# Designing a minibinder against a Xanthomonadaceae HPt domain

The site on this HPt domain-containing protein from Xanthomonadaceae posed a problem of mixed chemistry. Its helices displayed leucine, methionine and aromatic side chains among acidic and basic ones, so a binder had to cover greasy surface without burying charges unpaired.

Target sequence: MAQSLLDPKALELLRMLDRDRPGAFSEFVRMFVHEAPDLVRKMEHAQVAGDADALGKAAHYLRSAALAMGASDLVEVCHNLEHLDNDQLQTDAIDTQFVELRRRTRDALLLLLQEVPQI

The starting design was a 70-residue minibinder that met the target mainly through two helices and the loop between them.

Starting sequence: SEEELKKAAIRELVKEMLEGFEEFLEENPDFFDEDEDDFYFDDEDGDFGEKRAKFWDYAASLIQKAVELL

The predicted pose of the binder on its target:
């Protein structure tokens, strides 16, 4: 069963950024925390509008960010949404993917925020 | 030695990622001044969306290469 865990090897590599730029790991996390909710909202708007191209662009963007931050479960759902056709967006299967998208994004945000000092 | 080569390759990948991030910040100097952060509906053709996606694509590729060396 897949769990909403962060890839520890990816986190180890991101923390190495701090050797050359103190605080860089926290900056990457804050960049992700800032952008991921906006991308999910754009994907939701694209689904409602029936715009698979807009959905795929936002999904690709979020997938790359999730991959860099080690959020492997989020990567999977973004991949599933990246290359759809316009007539697929209003199906039960895609609604289920959006439920998982929202849940896995929230989980990744909470886990990444636990990795940085509280501000 | 092979381990020294791996460590050097990982270090180079991390350095490249940091350089790309610093370039991204130069191109987006007010990114962390995010008081009004959710009203870019007209950004589908905008430089900011495409530049941010290109940064994350770059970072993702470097992370994956470095993970393979660990």
């Amino acid at each position: 069963m897949a769990q909403s865990l962060l890839d520890p090897k990816a986190l180890e590599l991101l923390r190495m950024l701090d050797r050359d730029r103190p605080g860089a790991f926290s900056e990457f996390v804050r960049m992700f925390v800032h952008e991921a909710p906006d991308l999910v909202r754009k994907m939701e708007h694209a689904q409602v509008a029936g715009d698979a191209d807009a959905l795929g662009k936002a999904a690709h963007y979020l997938r790359s960010a999730a991959l860099a931050m080690g959020a492997s479960d989020l990567v999977e759902v973004c991949h599933n949404l990246e290359h759809l056709d316009n007539d697929q967006l209003q199906t039960d299967a895609i609604d289920t993917q959006f439920v998982e998208l929202r849940r896995r994004t929230r989980d990744a945000l909470l886990l990444l925020l636990q990795e940085v000092p509280q501000i | 030695s092979e381990e020294e080569l791996k460590k050097a390759a990982i270090r180079e990948l991390v350095k490249e990622m940091l350089e790309g991030f610093e370039e991204f910040l130069e191109e987006n100097p007010d990114f962390f001044d995010e008081d009004e952060d959710d009203f870019y509906f007209d950004d589908e053709d905008g430089d900011f969306g495409e530049k941010r996606a290109k940064f994350w694509d770059y970072a993702a590729s470097l992370i994956q290469k470095a993970v393979e060396l660990l």

All structures and binding outcomes here were computed, and none came from an experiment. In each round, a script mutated the best design so far, called the incumbent, and the result was compared with it. Mutations always refer to the binder.

Round 1. D38S replaced a loop aspartate that had no lasting contact with the target. Predicted binding was essentially unchanged, and the starting design remained the incumbent. Serine found no partner either, which probably explained why removing the charge mattered so little.

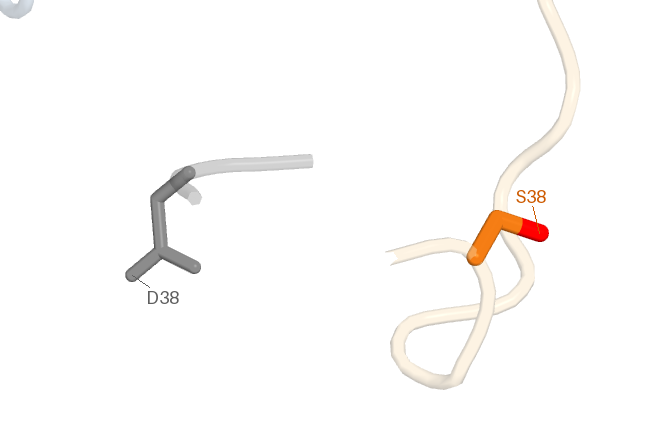
D38S, with the old binder overlaid on the new pose, the old side chain gray and the new one orange; target residues, blue in the close-ups, are too distant to appear here. The close-ups each come from a single predicted structure, whose polar contacts are dashed; the discussion ignores those that don't recur across predictions.

Round 2. W56S put serine in place of a helix 2 tryptophan that lay against target Met31, Phe32, Tyr61, Ser64, Ala65, Ala68 and Met69. The predicted loss was large, and the mutation was dropped. The binder could no longer be placed reliably, presumably because serine left most of that broad, largely nonpolar surface uncovered.

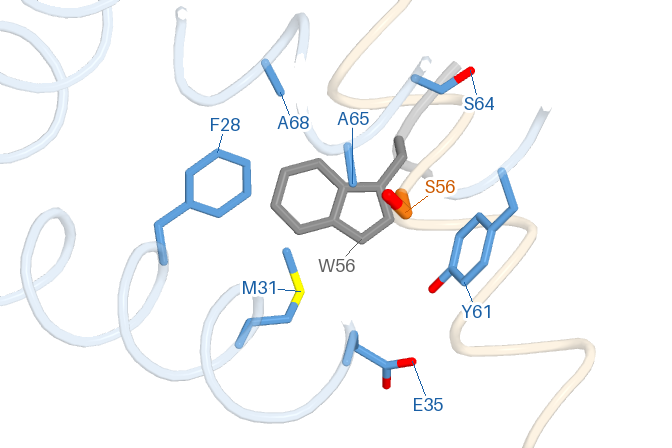
W56S among target Phe28, Met31, Glu35, Tyr61, Ser64, Ala65 and Ala68.

Round 3. D37E lengthened an acidic loop residue that did not consistently touch the target. The calculation had no real preference, so the incumbent stayed. Glutamate likewise made no stable contact, as expected if the position faced solvent.

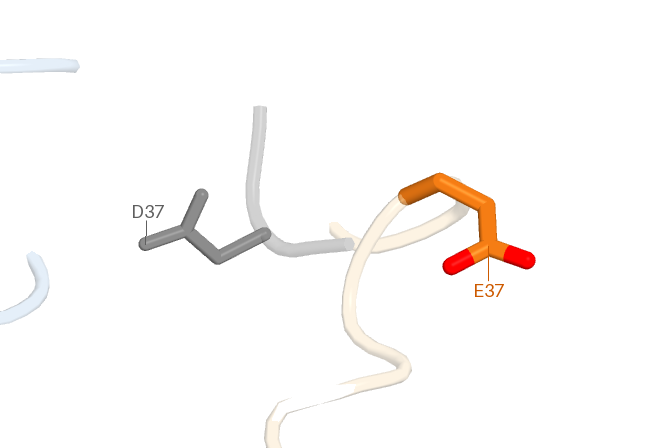
D37E, with the old binder overlaid on the new pose and no target residue near enough to draw.

Round 4. G49F added an aromatic side chain to helix 2, where glycine had only grazed target Tyr61. It was predicted to improve binding and was carried forward. The ring met target Leu39, Lys42, Ala58 and Tyr61, while binder Trp56 gained contact with target Phe28. Covering unused nonpolar surface was the likely benefit, and replacing flexible glycine may also have steadied the helix.

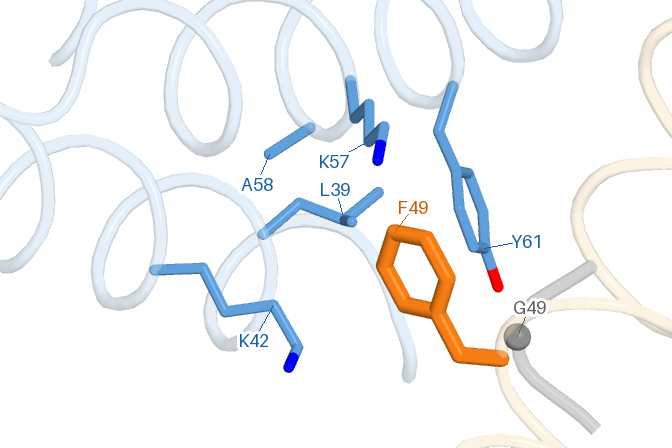
G49F beside target Leu39, Lys42, Lys57, Ala58 and Tyr61.

Round 5. L18F/R52Y changed both helices. Binder Leu18 had rested on target Leu17, Asp20 and Arg21, and binder Arg52 had touched target Tyr61 and formed a salt bridge with target Glu35. The calculation strongly disfavored the pair, which was discarded. No dependable model of the complex emerged. Crowding by the phenylalanine or loss of the salt bridge could have contributed, but their effects could not be separated.

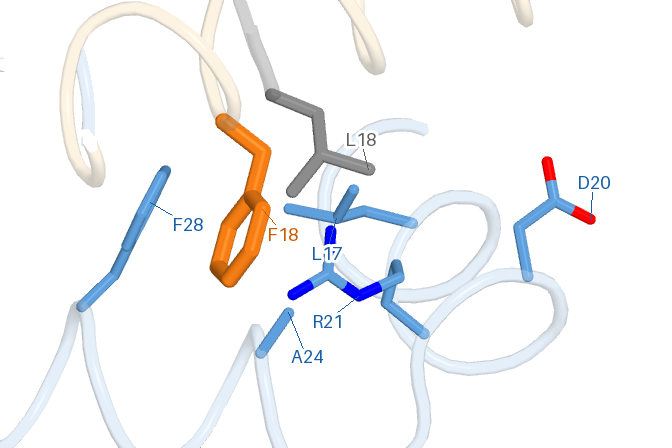
L18F with target Leu17, Asp20, Arg21, Ala24 and Phe28.

Round 6. W56I exchanged the binder's tryptophan for a branched aliphatic residue. Besides its original contacts, the indole by now touched target Phe28 and hydrogen-bonded to target Glu35. The change was predicted to impair binding severely and was not kept. As with serine, the binder's placement became uncertain, suggesting that hydrophobicity could not substitute for the indole's breadth and hydrogen-bond donor.

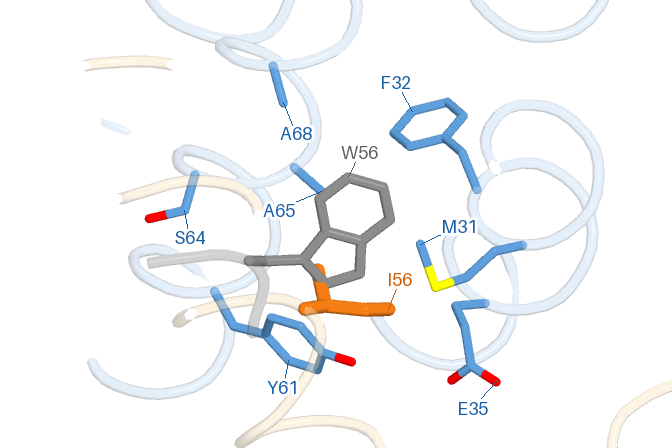
W56I among target Met31, Phe32, Glu35, Tyr61, Ser64, Ala65 and Ala68.

Round 7. M17I altered a helix 1 residue lying against target Leu17 and Phe28. The modelled interaction got stronger, making this the incumbent. Isoleucine kept the same partners, and its stiffer side chain may have fitted them at less cost in flexibility. Elsewhere, binder Phe21, Ala60 and Val67 picked up target Arg21, Ala68 and Ala10, respectively. Other contacts lapsed, including a salt bridge from binder Arg11 to target Asp20, so no single interaction explained the result.

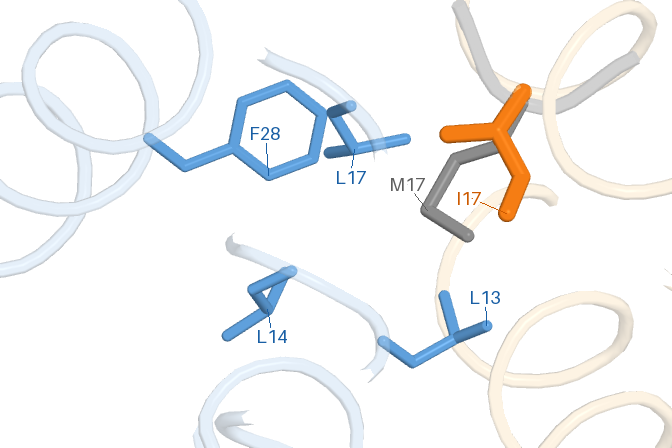
M17I near target Leu13, Leu14, Leu17 and Phe28.

Round 8. I10W/F55R replaced binder Ile10, which brushed target Leu13 and Met16, and binder Phe55, which sat on target Phe28 and Met31. A large predicted loss ruled the pair out. The bound arrangement was too uncertain to read. Putting a charge against nonpolar side chains was a plausible cause, although the bulky tryptophan could also have been responsible.

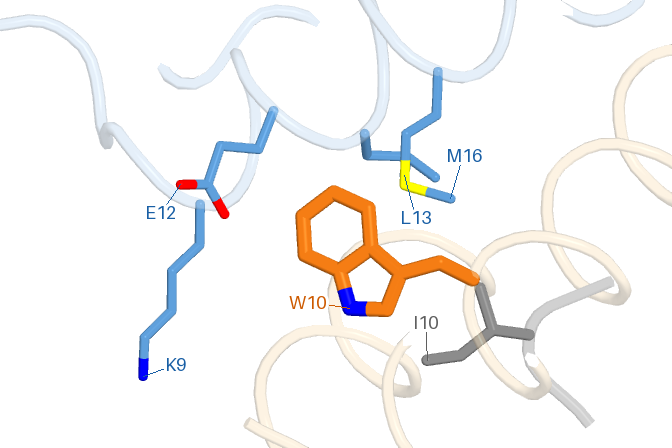
I10W near target Lys9, Glu12, Leu13 and Met16.

Round 9. L18K introduced a positive charge where leucine touched target Leu17, Asp20 and Arg21. The modelled interaction became much weaker, and leucine was retained. Lysine still reached target Leu17 and Arg21 but did not pair with Asp20, and binder Ala60 and Val67 lost their recently gained contacts. The nearby target arginine may have repelled it, and its flexible chain probably packed less well than leucine.

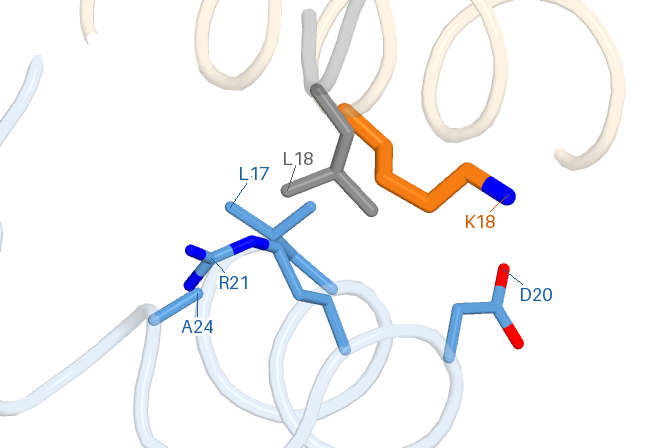
L18K with target Leu17, Asp20, Arg21 and Ala24.

Round 10. F31Y/A53S added a hydroxyl both to binder Phe31, a loop residue against target Met31 and Glu35, and to binder Ala53, which touched target Tyr61. Together they gave a predicted gain and entered the incumbent. Both kept their contacts, while new hydrogen bonds joined binder Tyr31 to target Glu35 and binder Arg52 to target Tyr61. Adding polar bonds without sacrificing packing likely helped, though neither mutation could be credited alone.

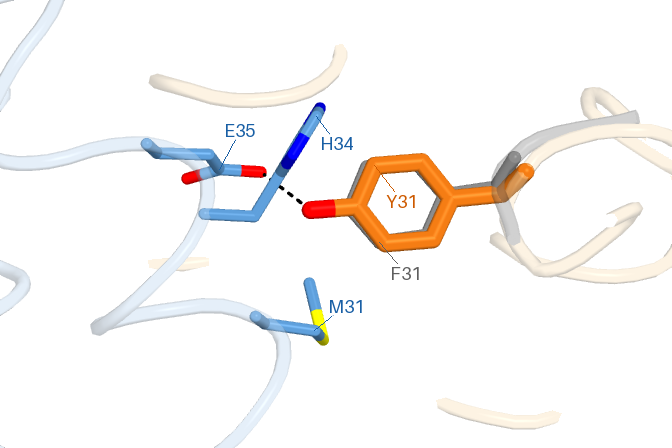
F31Y beside target Met31, His34 and Glu35.

Round 11. L18N/F24I changed binder Leu18, still against target Leu17, Asp20 and Arg21, and binder Phe24, which lay on target Met31. The combination was predicted to be harmful and was set aside. Asparagine hydrogen-bonded to target Asp20 and the backbone of target Leu17, but isoleucine scarcely reached target Met31. The new bonds apparently did not repay the nonpolar packing given up at one or both positions.

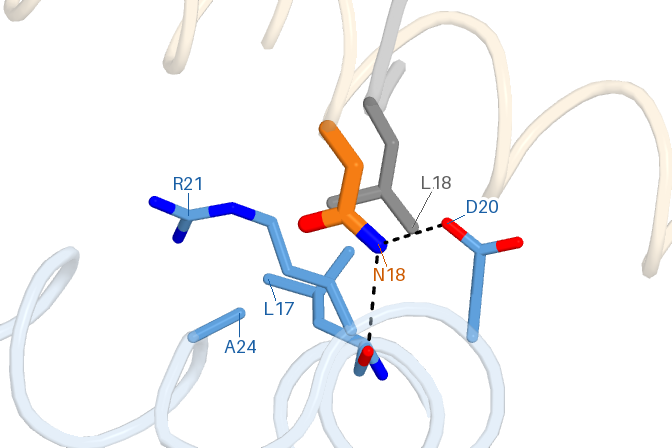
L18N with target Leu17, Asp20, Arg21 and Ala24.

Round 12. V14F enlarged a helix 1 valine in contact with target Leu17. It was heavily disfavored by the calculation, and the incumbent stood. The ring spread across target Leu13, Met16 and Leu17, but binder Ile17, Leu18 and Phe21 lost touch with target Leu17, Asp20 and Arg21, respectively. The extra bulk seemed to have wedged its neighbors away from their partners.

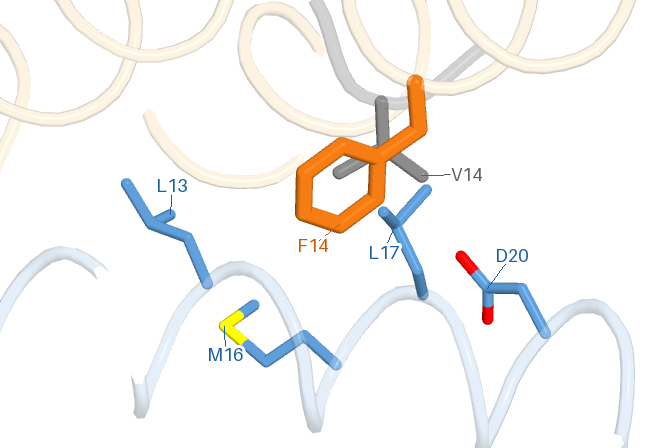
V14F against target Leu13, Met16, Leu17 and Asp20.

Round 13. R52I removed an arginine that leaned on target Tyr61 and hydrogen-bonded to it. The swap was predicted to be harmless but offered no clear advantage, so arginine stayed. Isoleucine touched target Glu35 and Tyr61, and binder Phe41 reached target Lys42. Either the hydrogen bond was worth little or the new packing made up for it.

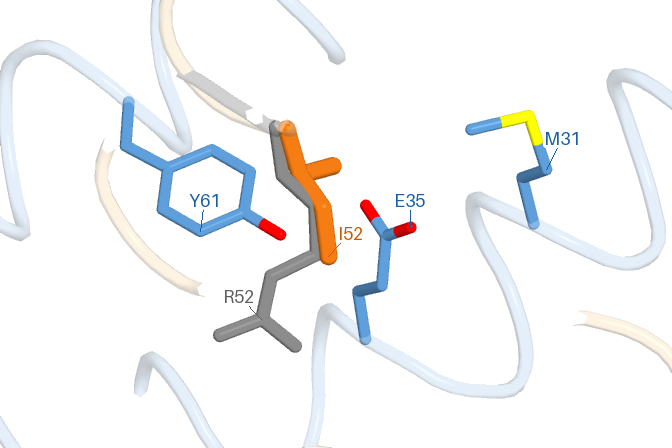
R52I near target Met31, Glu35 and Tyr61.

Round 14. F24M/S53F replaced binder Phe24, on target Met31, and binder Ser53, on target Tyr61. The result was a predicted loss, and neither mutation was adopted. Methionine made only glancing contact with target Met31. The new phenylalanine met target Glu35 and Tyr61, while binder Arg52 came away from that tyrosine. Thinner packing at the first position or crowding at the second could have accounted for the outcome.

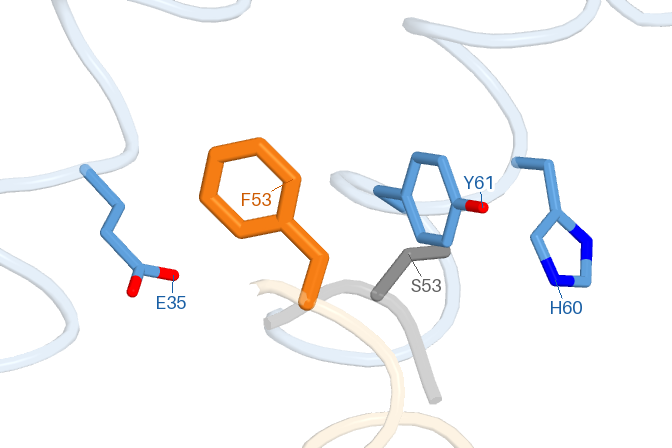
S53F beside target Glu35, His60 and Tyr61.

Round 15. S53W changed only the serine next to target Tyr61. This was predicted to impair binding, leaving the incumbent in place. Tryptophan contacted target Lys57, His60 and Tyr61 and hydrogen-bonded to the histidine. However, binder Phe49 lost target Lys57, and binder Arg52 lost its hydrogen bond, suggesting that the ring made its contacts at its neighbors' expense.

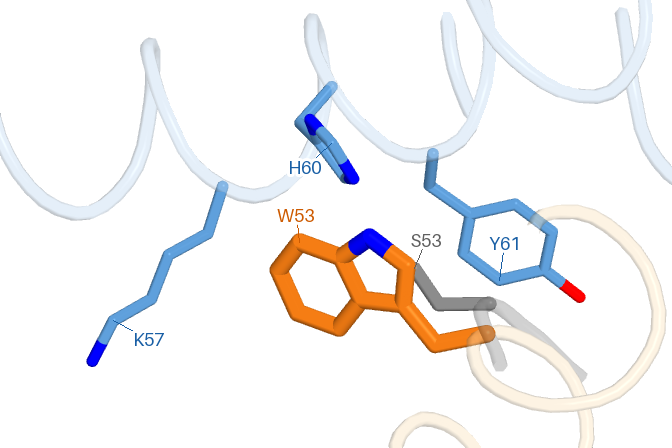
S53W beside target Lys57, His60 and Tyr61.

Round 16. S53M placed a flexible, unbranched side chain at the same position by target Tyr61. The modelled interaction weakened, and serine was kept. Methionine touched target His60 and Tyr61, and the hydrogen bond from binder Arg52 again disappeared. Because round 13 had shed that bond without penalty, limited room seemed the better explanation for all the larger replacements of this serine.

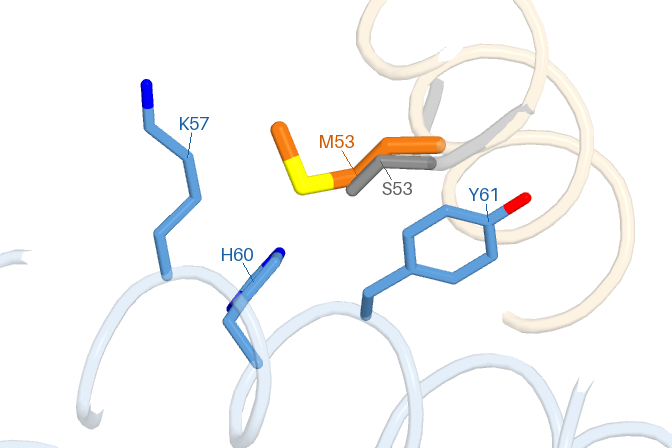
S53M beside target Lys57, His60 and Tyr61.

Round 17. A66P substituted proline for a helix 2 alanine resting on target Leu13. It was predicted to be very harmful and was rejected. The calculation did not settle on a trustworthy complex. Proline lacks the backbone NH needed for helical hydrogen bonding, so it probably distorted this end of the helix.

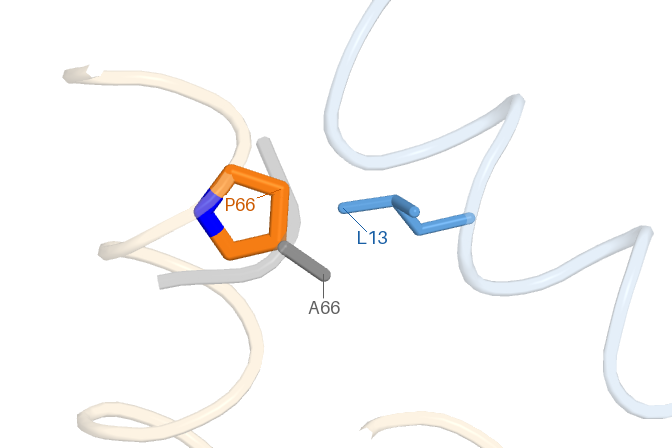
A66P next to target Leu13.

Round 18. D43E extended a loop aspartate that formed a salt bridge with target Lys42. Predicted binding stayed about level, and the incumbent was unchanged. Glutamate held no persistent contact, which implied that this salt bridge contributed little, as is common for charge pairs exposed to water.

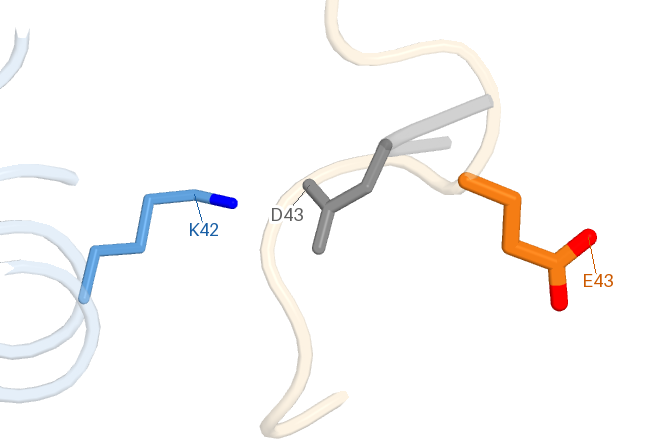
D43E near target Lys42.

The best design overall was the one from round 10, carrying M17I/F31Y/G49F/A53S. Its predicted binding was far better than that of the starting design, and its interface was modelled with confidence.

Final sequence: SEEELKKAAIRELVKEILEGFEEFLEENPDYFDEDEDDFYFDDEDGDFFEKRSKFWDYAASLIQKAVELL

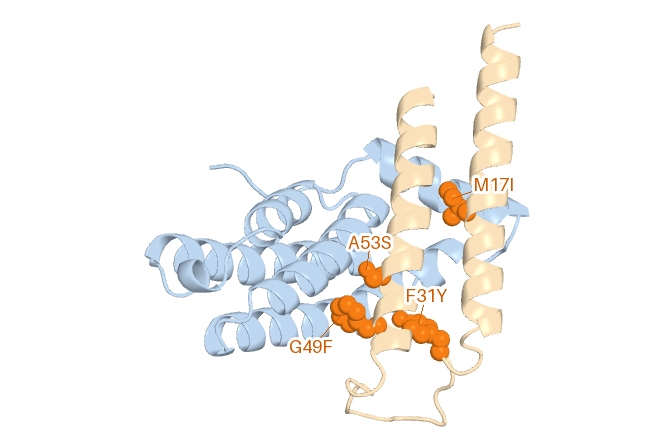
The whole final complex, with the target pale blue, the binder pale orange and the side chains that differ from the start shown as orange spheres.

For this target, the predictions favored a broad aromatic anchor surrounded by closely fitted side chains. Binder Trp56 provided it, spanning target Phe28, Met31, Tyr61, Ser64, Ala65, Ala68 and Met69 and hydrogen-bonding to target Glu35. Neither serine nor isoleucine could stand in. Phenylalanine at binder position 49 extended the packing toward target Lys42 and Tyr61. Binder Tyr31, bonded to target Glu35, and the small Ser53 were favored as a pair.

Around target Leu17, the calculation preferred compact aliphatic side chains: valine at binder position 14, isoleucine at 17 and leucine at 18. It also favored designs that kept binder Phe24 and Phe55 over target Met31, although these were only changed alongside other residues. Binder position 52 accepted arginine or isoleucine, and loop positions 37, 38 and 43 tolerated the modest changes tried.

The predictions argued against shrinking the anchor, adding bulk at binder positions 14 or 53, placing lysine at 18, or putting proline into helix 2. Extra contacts from a larger side chain were no guarantee of a predicted gain, particularly when its neighbors lost theirs.